Mutating a minibinder against a PemK/MazF family toxin

The target was a type II toxin-antitoxin system PemK/MazF family toxin from Roseobacteraceae.

Target sequence: MSDNARPPRIEPRIKSAPRPRQVYWCDFPRDAHLPEFWKTRPVLILSPKVRLYGVATVVPLSTKPQPDNHLAHDFASPLPNGGRSWAICSHVTTVAVSRLTLVDGKAPRISDEDFQEVLRLVRGTIPTPRS

Starting binder sequence: MEEVYRDFLRDEYGATEEEIDRVIEILKEVGSFEELFEMTTDELEDILDEIIQKVDDTAVANLLGGIVQYREELKELMREARSGRYRGWSSYPQ

Predicted complex (target, then binder):
Amino acid sequence: MSDNARPPRIEPRIKSAPRPRQVYWCDFPRDAHLPEFWKTRPVLILSPKVRLYGVATVVPLSTKPQPDNHLAHDFASPLPNGGRSWAICSHVTTVAVSRLTLVDGKAPRISDEDFQEVLRLVRGTIPTPRS
Amino acid sequence: MEEVYRDFLRDEYGATEEEIDRVIEILKEVGSFEELFEMTTDELEDILDEIIQKVDDTAVANLLGGIVQYREELKELMREARSGRYRGWSSYPQ
């Protein structure tokens, strides 16, 4: 077994690069270690100006309430089954665009109000740089 | 205003003239450049996302997505073009 085998380059499964406020399905790595996210889960796109063959900064969404997590923000689910989604802002990460697929042929967008709250919480996970 | 879009596609995305012509045709089917300028970003994004899903040419689809990605920068340069101060896409910070 090669310890240094180069991972494959995977073609994107979407036609244009993801944009902020959009939600996609994301195929998280199968070699994840708990408590990393695993399996196919929805993610919210944070980063602007993503390239189709590049990476996006994302926040995973959960359908499970987060009562003890002050870094979670809930909103009306953009997914077909409805209900609530919780953005788990403490788990902000980067993924290759090739991991993303459309939600029922679309990329639903959350409201700007909810997006701004997610940004505020994500920013709170990283120290403010000195000016 | 058309000049701003053409410069953007060429300089930022390296689009061929054929790809640029196709994107411009699509934009003109959506509305005049003045109408496009007056749309909110959400309105333009909704319209272009529907078109992106239907377009067969992935390069053209990606360019349309780029117009949404850079909407605010494009609007600023369009204001400059309307007032005669436009100096080309690559002269501005991205």

All structures and binding outcomes here were predicted by computer, and none was measured.

1. In this model, p.Asn62Trp appeared to leave the binder far worse at binding the target. Asn62, in the binder's helix 5, had rested against Leu52 in a target loop. With tryptophan there, the complex could not be placed reliably, so there were no new contacts to inspect. A neighbouring leucine can make a larger hydrophobic residue look attractive, but the indole ring may have needed more room than this site offered. The starting design remained the parent sequence.

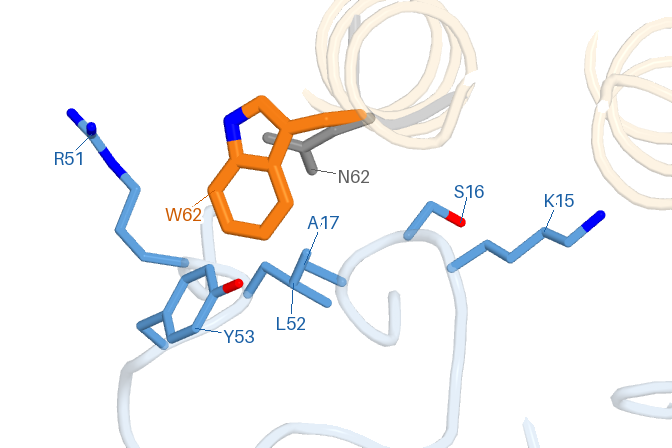
The p.Asn62Trp mutant overlaid on the parent's pose near target Lys15, Ser16, Ala17 and Leu52, with the old side chain in gray, the new one in orange and target residues in blue. Only one of the repeated predictions is pictured each time, with dashes for its possible hydrogen bonds; a bond that most other predictions lack is treated as absent in the text.

2. The p.Glu45Lys/p.Gln53Glu mutant, set against the parent sequence, was predicted to be a much weaker binder. Both positions lay in helix 4. Glu45 had packed against and formed salt bridges with target Arg19 and Arg109, while Gln53 had hydrogen-bonded through its backbone to target Lys15 and through its side chain to the backbone of target Gly105. The mutant yielded no trustworthy binding arrangement. Repulsion between the new lysine and the arginines was a plausible cause, although the two mutations were not tested separately. Neither was kept.

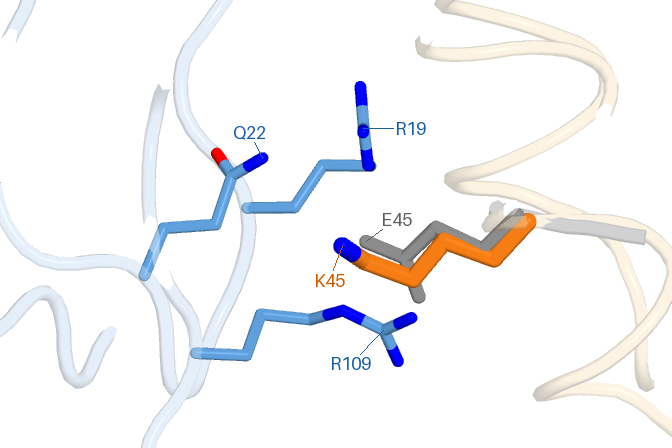
The p.Glu45Lys mutation overlaid on the parent's pose, with target Arg19, Gln22 and Arg109.

3. Relative to the parent sequence, p.Glu73Asp probably bound better, according to the prediction. Glu73 in helix 5 had formed a salt bridge with target Lys49, and Asp73 formed it too. Aspartate carries the same charge on a side chain one methylene shorter, so it may have held the lysine with less flexibility to give up, though the contacts alone did not explain the gain. This mutant became the parent sequence.

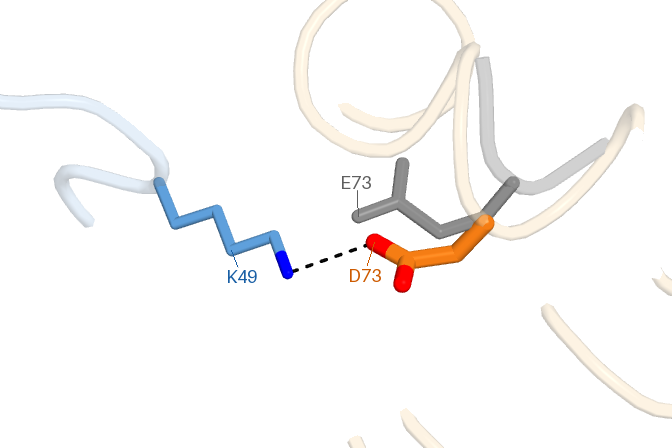
The p.Glu73Asp mutation beside target Lys49.

4. In the model, p.Thr58Leu/p.Arg71Phe appeared to improve binding. Both positions were in helix 5. Thr58 had only grazed target Lys15, whereas Leu58 packed against it; position 71 had no lasting contact with the target before or after. Elsewhere, binder Asp49 gained a hydrogen bond to target Gln22 and binder Ile52 packed against Lys15, while binder Glu45 stopped packing against target Arg109. The hydrocarbon stem of a lysine is a useful partner for leucine, which offered one explanation, but an indirect contribution from Phe71 could not be excluded. Both mutations were carried forward.

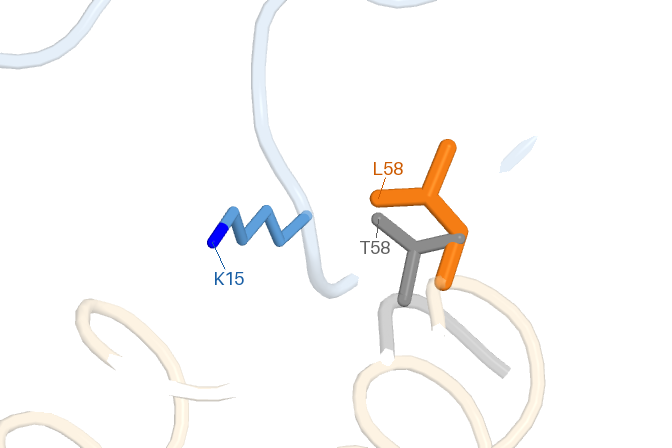
The p.Thr58Leu mutation beside target Lys15.

5. The p.Asn62Asp mutant was computed to be a weaker binder than the parent sequence. Aspartate is nearly the same shape as asparagine, and it still lay against target Leu52. The differences arose elsewhere: binder Glu12 gained a backbone hydrogen bond to target Arg51, but the hydrogen bonds from binder Asp49 to target Gln22 and from binder Tyr70 to Arg51 disappeared. The new charge found no salt-bridge partner and may have shifted the fit slightly. Asn62 was retained.

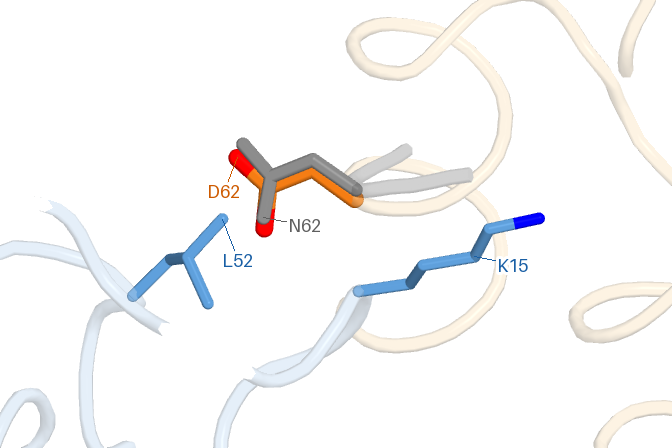
The p.Asn62Asp mutation with target Lys15 and Leu52.

6. Compared with the parent sequence, p.Ala61Ser was expected to bind worse. Ala61 in helix 5 had packed against target Lys15, and serine kept that contact while adding a hydrogen bond to the lysine's backbone. Binder Asn62 also gained a backbone-to-backbone hydrogen bond with Lys15, and binder Leu58 and Glu45 gained packing against target Leu52 and Arg109, respectively. Against these gains, binder Asp49 lost its hydrogen bond to target Gln22. That loss may have mattered, but the contacts gave no clear account of the decline. The mutation was not adopted here.

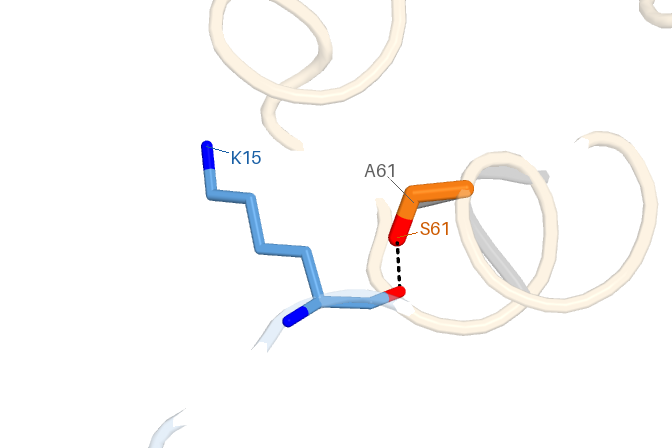
The p.Ala61Ser mutation beside target Lys15.

7. In this model, p.Gly65Glu appeared to make the binder much worse at binding the target. Gly65 in helix 5 had just brushed target Ser16 and Arg19, and the mutant had no dependable bound structure. Glutamate would seem a natural partner for a nearby arginine. However, a glycine facing the target can be valuable because it has no side chain and lets the two chains approach closely, and glutamate probably obstructed that approach. The parent sequence was unchanged.

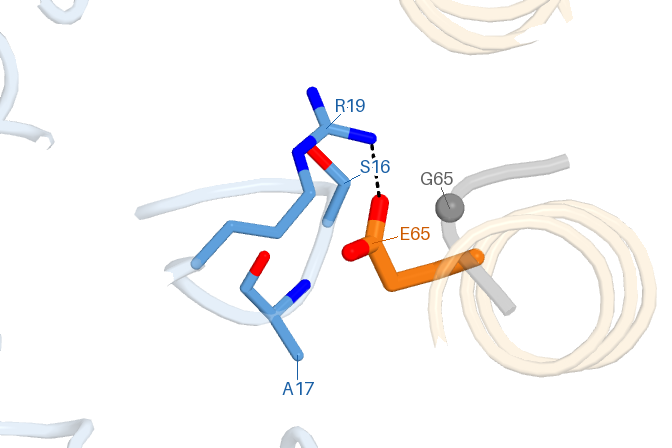
The p.Gly65Glu mutation with target Ser16, Ala17 and Arg19.

8. The p.Gly65Pro mutant, set against the parent sequence, was a far weaker binder in the prediction. In place of glycine's light contact with target Ser16 and Arg19, there was again no convincing arrangement of the complex. Proline is uncharged, so an unwanted charge could not account for both results at this position. Added bulk could, and proline may also have distorted helix 5, since it lacks the backbone amide hydrogen used in helical hydrogen bonding. Gly65 stayed.

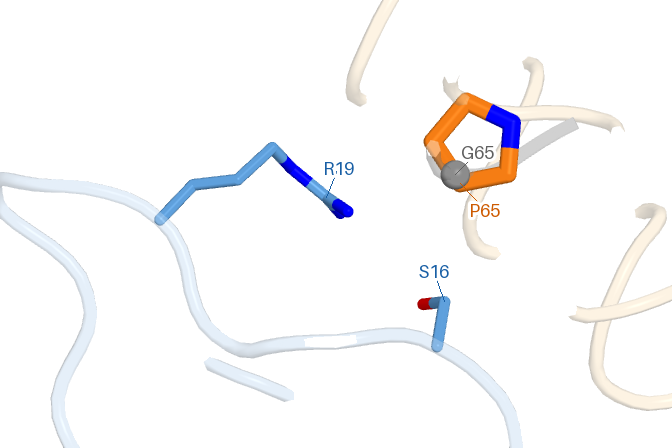
The p.Gly65Pro mutant overlaid on the parent's pose, with target Ser16 and Arg19.

9. Relative to the parent sequence, p.Met1Gly/p.Tyr70Ser was predicted to bind far worse. Met1, at the binder's amino terminus, had made no persistent contact with the target. Tyr70 in helix 5 had packed against target Lys49 and hydrogen-bonded to target Arg51. The model could not settle on a credible complex for the mutant. Serine retains a hydroxyl but has neither the reach nor the flat ring of tyrosine, making position 70 the likelier cause, though the pairing left this unproven. Both mutations were dropped.

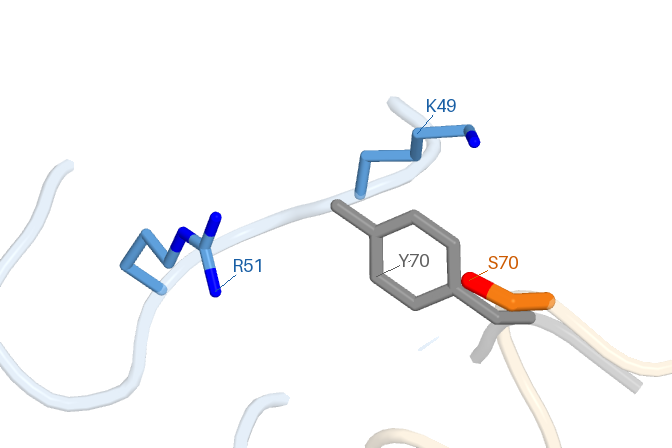
The p.Tyr70Ser mutation with target Lys49 and Arg51.

10. In the model, p.Glu45Gln appeared to weaken binding. Glu45 had packed against target Arg19 and formed salt bridges with both it and Arg109. Gln45 packed against both arginines and hydrogen-bonded to Arg19, but the salt bridges were gone, as was the hydrogen bond from binder Asp49 to target Gln22. Because glutamine preserves the shape of glutamate while removing its charge, this comparison suggested that the negative charge itself was useful. Glu45 was retained.

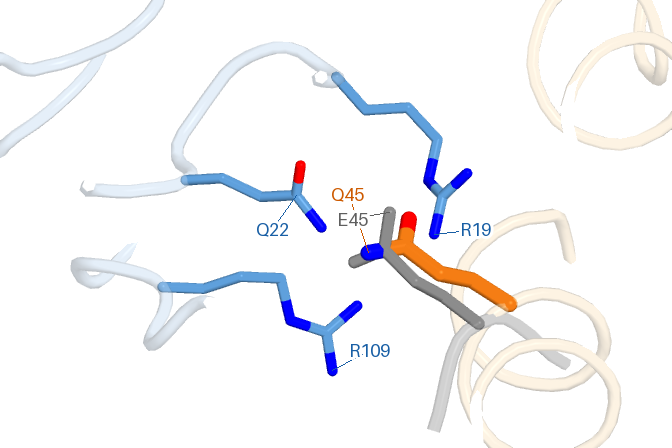
The p.Glu45Gln mutation with target Arg19, Gln22 and Arg109.

11. The p.Glu50Pro mutant was predicted to be a stronger binder than the parent sequence. Neither glutamate nor proline at this helix 4 position kept up any contact with the target, and the only change at the interface was that binder Ile52 stopped packing against target Lys15. The contacts therefore did not explain the improvement. Proline might have bent or restrained the helix in a helpful way, but that was conjecture. This mutant became the parent sequence.

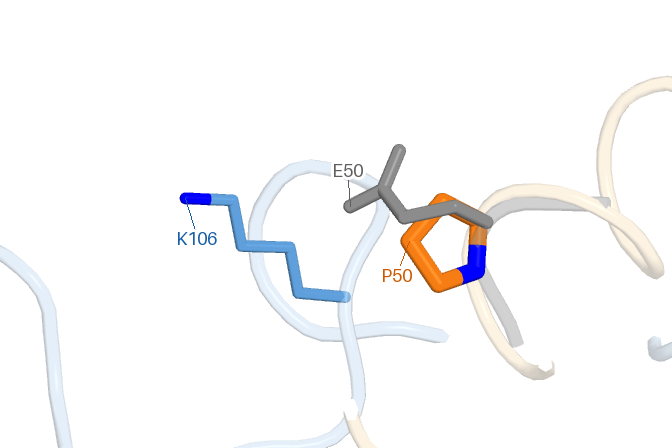
The p.Glu50Pro mutation with target Lys106.

12. Against the parent sequence, p.Lys54Tyr probably bound about the same, as modelled. Lys54 in binder helix 4 had made only glancing contact with target Lys15, and tyrosine did no more. Exchanging a positive charge for an aromatic ring thus made little difference, as might be expected for a side chain at the margin of the interface. The mutation was not kept.

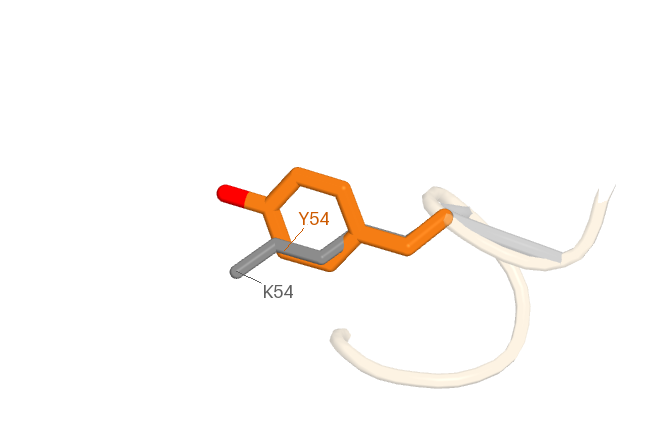
The p.Lys54Tyr mutation, with no target residue near enough to be drawn.

13. In this model, p.Gly65Asp appeared to leave the binder far worse at binding the target. Where glycine had scarcely touched the target, aspartate packed against Ser16 and Ala17 and formed a salt bridge with Arg19. Binder Tyr13, Ile52 and Gln53 gained hydrogen bonds to target Arg51, Lys15 and Ser16, respectively. However, binder Ile52 came away from Ser16, binder Ala61 came away from Lys15, and binder Asp49 lost its bond to target Gln22. As with glutamate and proline, the added side chain seemed to disturb a close fit, and even a salt bridge did not compensate. Gly65 was again retained.

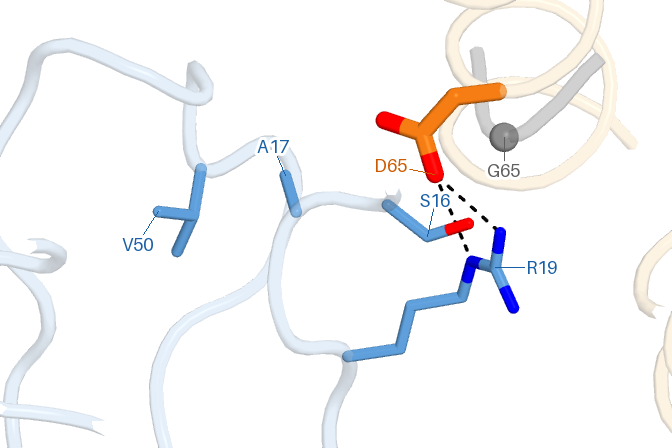
The p.Gly65Asp mutation with target Ser16, Ala17, Arg19 and Val50.

14. The p.Ala61Ser mutant, set against a parent sequence that now contained Pro50, was computed to be a stronger binder. As in mutant 6, serine kept alanine's packing against target Lys15 and added a hydrogen bond to its backbone, while binder Asn62 gained a backbone bond to Lys15 and binder Leu58 reached target Leu52. This time binder Asp49 remained bonded to target Gln22, and binder Ile52 regained its packing against Lys15. The two parents differed only at position 50, so Pro50 may have allowed the serine to fit without a cost elsewhere. Ser61 was carried forward.

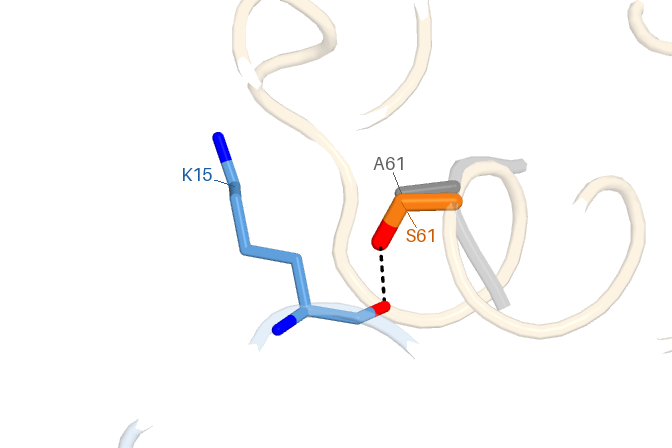
The p.Ala61Ser mutation in the Pro50 background, beside target Lys15.

15. Relative to the updated parent sequence, p.Asn62Asp was expected to bind about equally well. Aspartate preserved both the packing against target Leu52 and the backbone-to-backbone hydrogen bond with target Lys15, which did not require a side-chain amide. Binder Tyr70 again lost its hydrogen bond to target Arg51, but the bond from binder Asp49 to target Gln22 survived, possibly explaining the milder result than in mutant 5. The parent sequence kept Asn62.

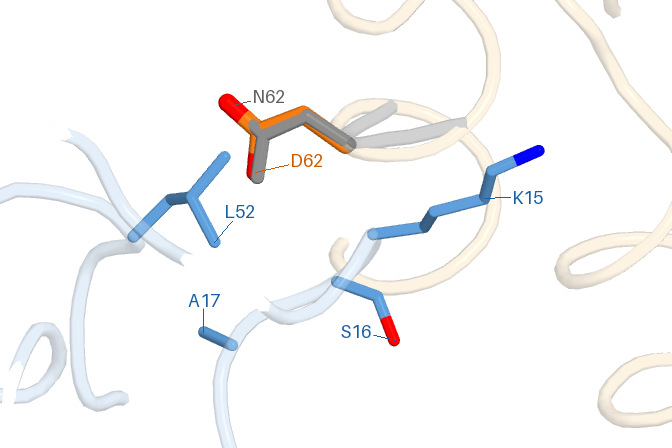
The p.Asn62Asp mutation with target Lys15, Ser16, Ala17 and Leu52.

16. In the model, p.Asp73Trp appeared to make binding much worse. Asp73 had formed a salt bridge with target Lys49, whereas tryptophan made no sustained contact with the target. Binder Gln69 also lost its hydrogen bond to the Lys49 backbone, binder Tyr13 its packing against target Arg51, and binder Asp49 its bond to target Gln22; binder Glu12 gained a backbone bond to Arg51. Since both acidic residues at position 73 had paired with Lys49, the charge probably helped anchor this part of the interface. Asp73 stayed.

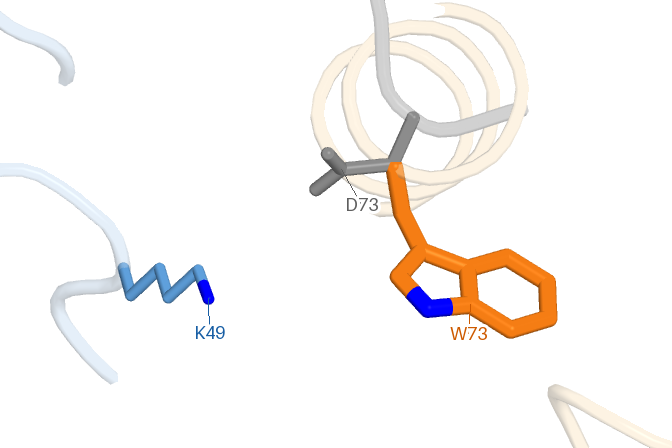
The p.Asp73Trp mutation with target Lys49.

17. The p.Asp11Glu/p.Asn62Asp mutant was predicted to be roughly equivalent to the parent sequence. Position 11 in helix 1 had no regular contact with the target as either acidic residue. Asp62 maintained the asparagine's backbone hydrogen bond to target Lys15 and its packing against target Leu52. The result matched mutant 15, suggesting that the conservative change at position 11 added little. Neither mutation was adopted.

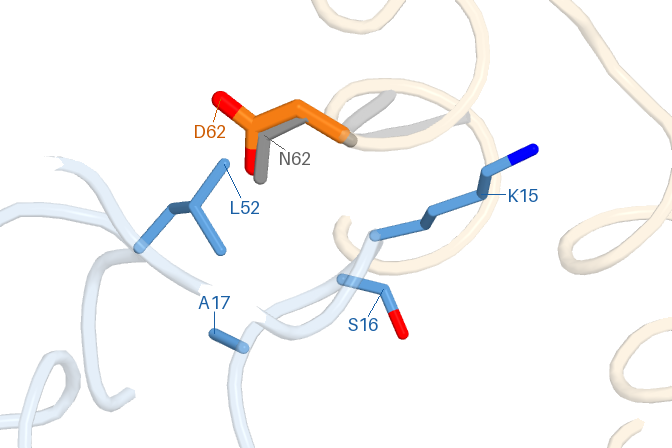
The p.Asn62Asp mutation of the double mutant, with target Lys15, Ser16, Ala17 and Leu52.

The best design overall was mutant 14, which carried p.Glu50Pro/p.Thr58Leu/p.Ala61Ser/p.Arg71Phe/p.Glu73Asp. It was predicted to bind far better than the starting design, and its interface was modelled with confidence.

Final binder sequence: MEEVYRDFLRDEYGATEEEIDRVIEILKEVGSFEELFEMTTDELEDILDPIIQKVDDLAVSNLLGGIVQYFEDLKELMREARSGRYRGWSSYPQ

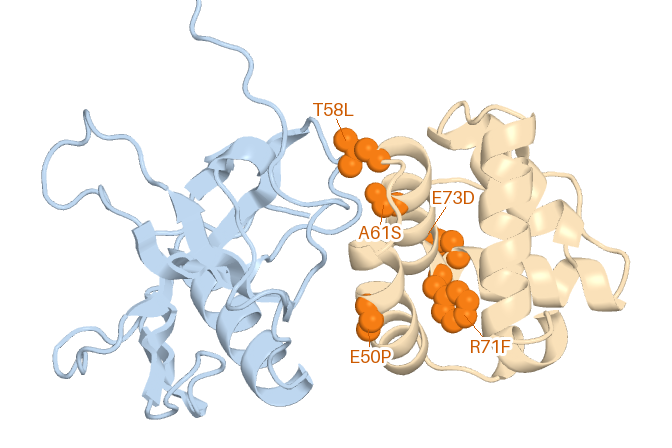
The whole final complex, with the target in pale blue, the binder in pale orange and the side chains that differ from the start as orange spheres.

The predictions favored a binder that met this target's basic residues with acidic side chains. Binder Asp42, Glu45, Asp46 and Asp49 engaged the patch formed by target Arg19, Arg21 and Arg109, while binder Glu12 paired with target Arg51 and binder Asp73 with target Lys49. Only positions 45 and 73 of this group were mutated, and both fared worse without their charge. The hydrogen bond from binder Asp49 to target Gln22 was lost in several mutants with weaker predicted binding, although its own contribution was never isolated.

Around target Lys15, the predictions favored hydrophobic packing from binder Ile52 and Leu58, backbone hydrogen bonds from binder positions 53, 55 and 62, and a small hydroxyl at 61, the last only once Pro50 was present. Further along helix 5, Val68 lay against target Arg19, Gln69 hydrogen-bonded to the backbone of target Pro18, Lys49 and Val50, and Tyr70 supplied a ring against Lys49 and a hydrogen bond to Arg51. The models favored leaving glycine at 65 and a compact residue such as asparagine at 62. The changes they argued against were adding a side chain at 65, placing tryptophan at 62 or 73, removing the negative charge at 45 and, less certainly, shortening Tyr70.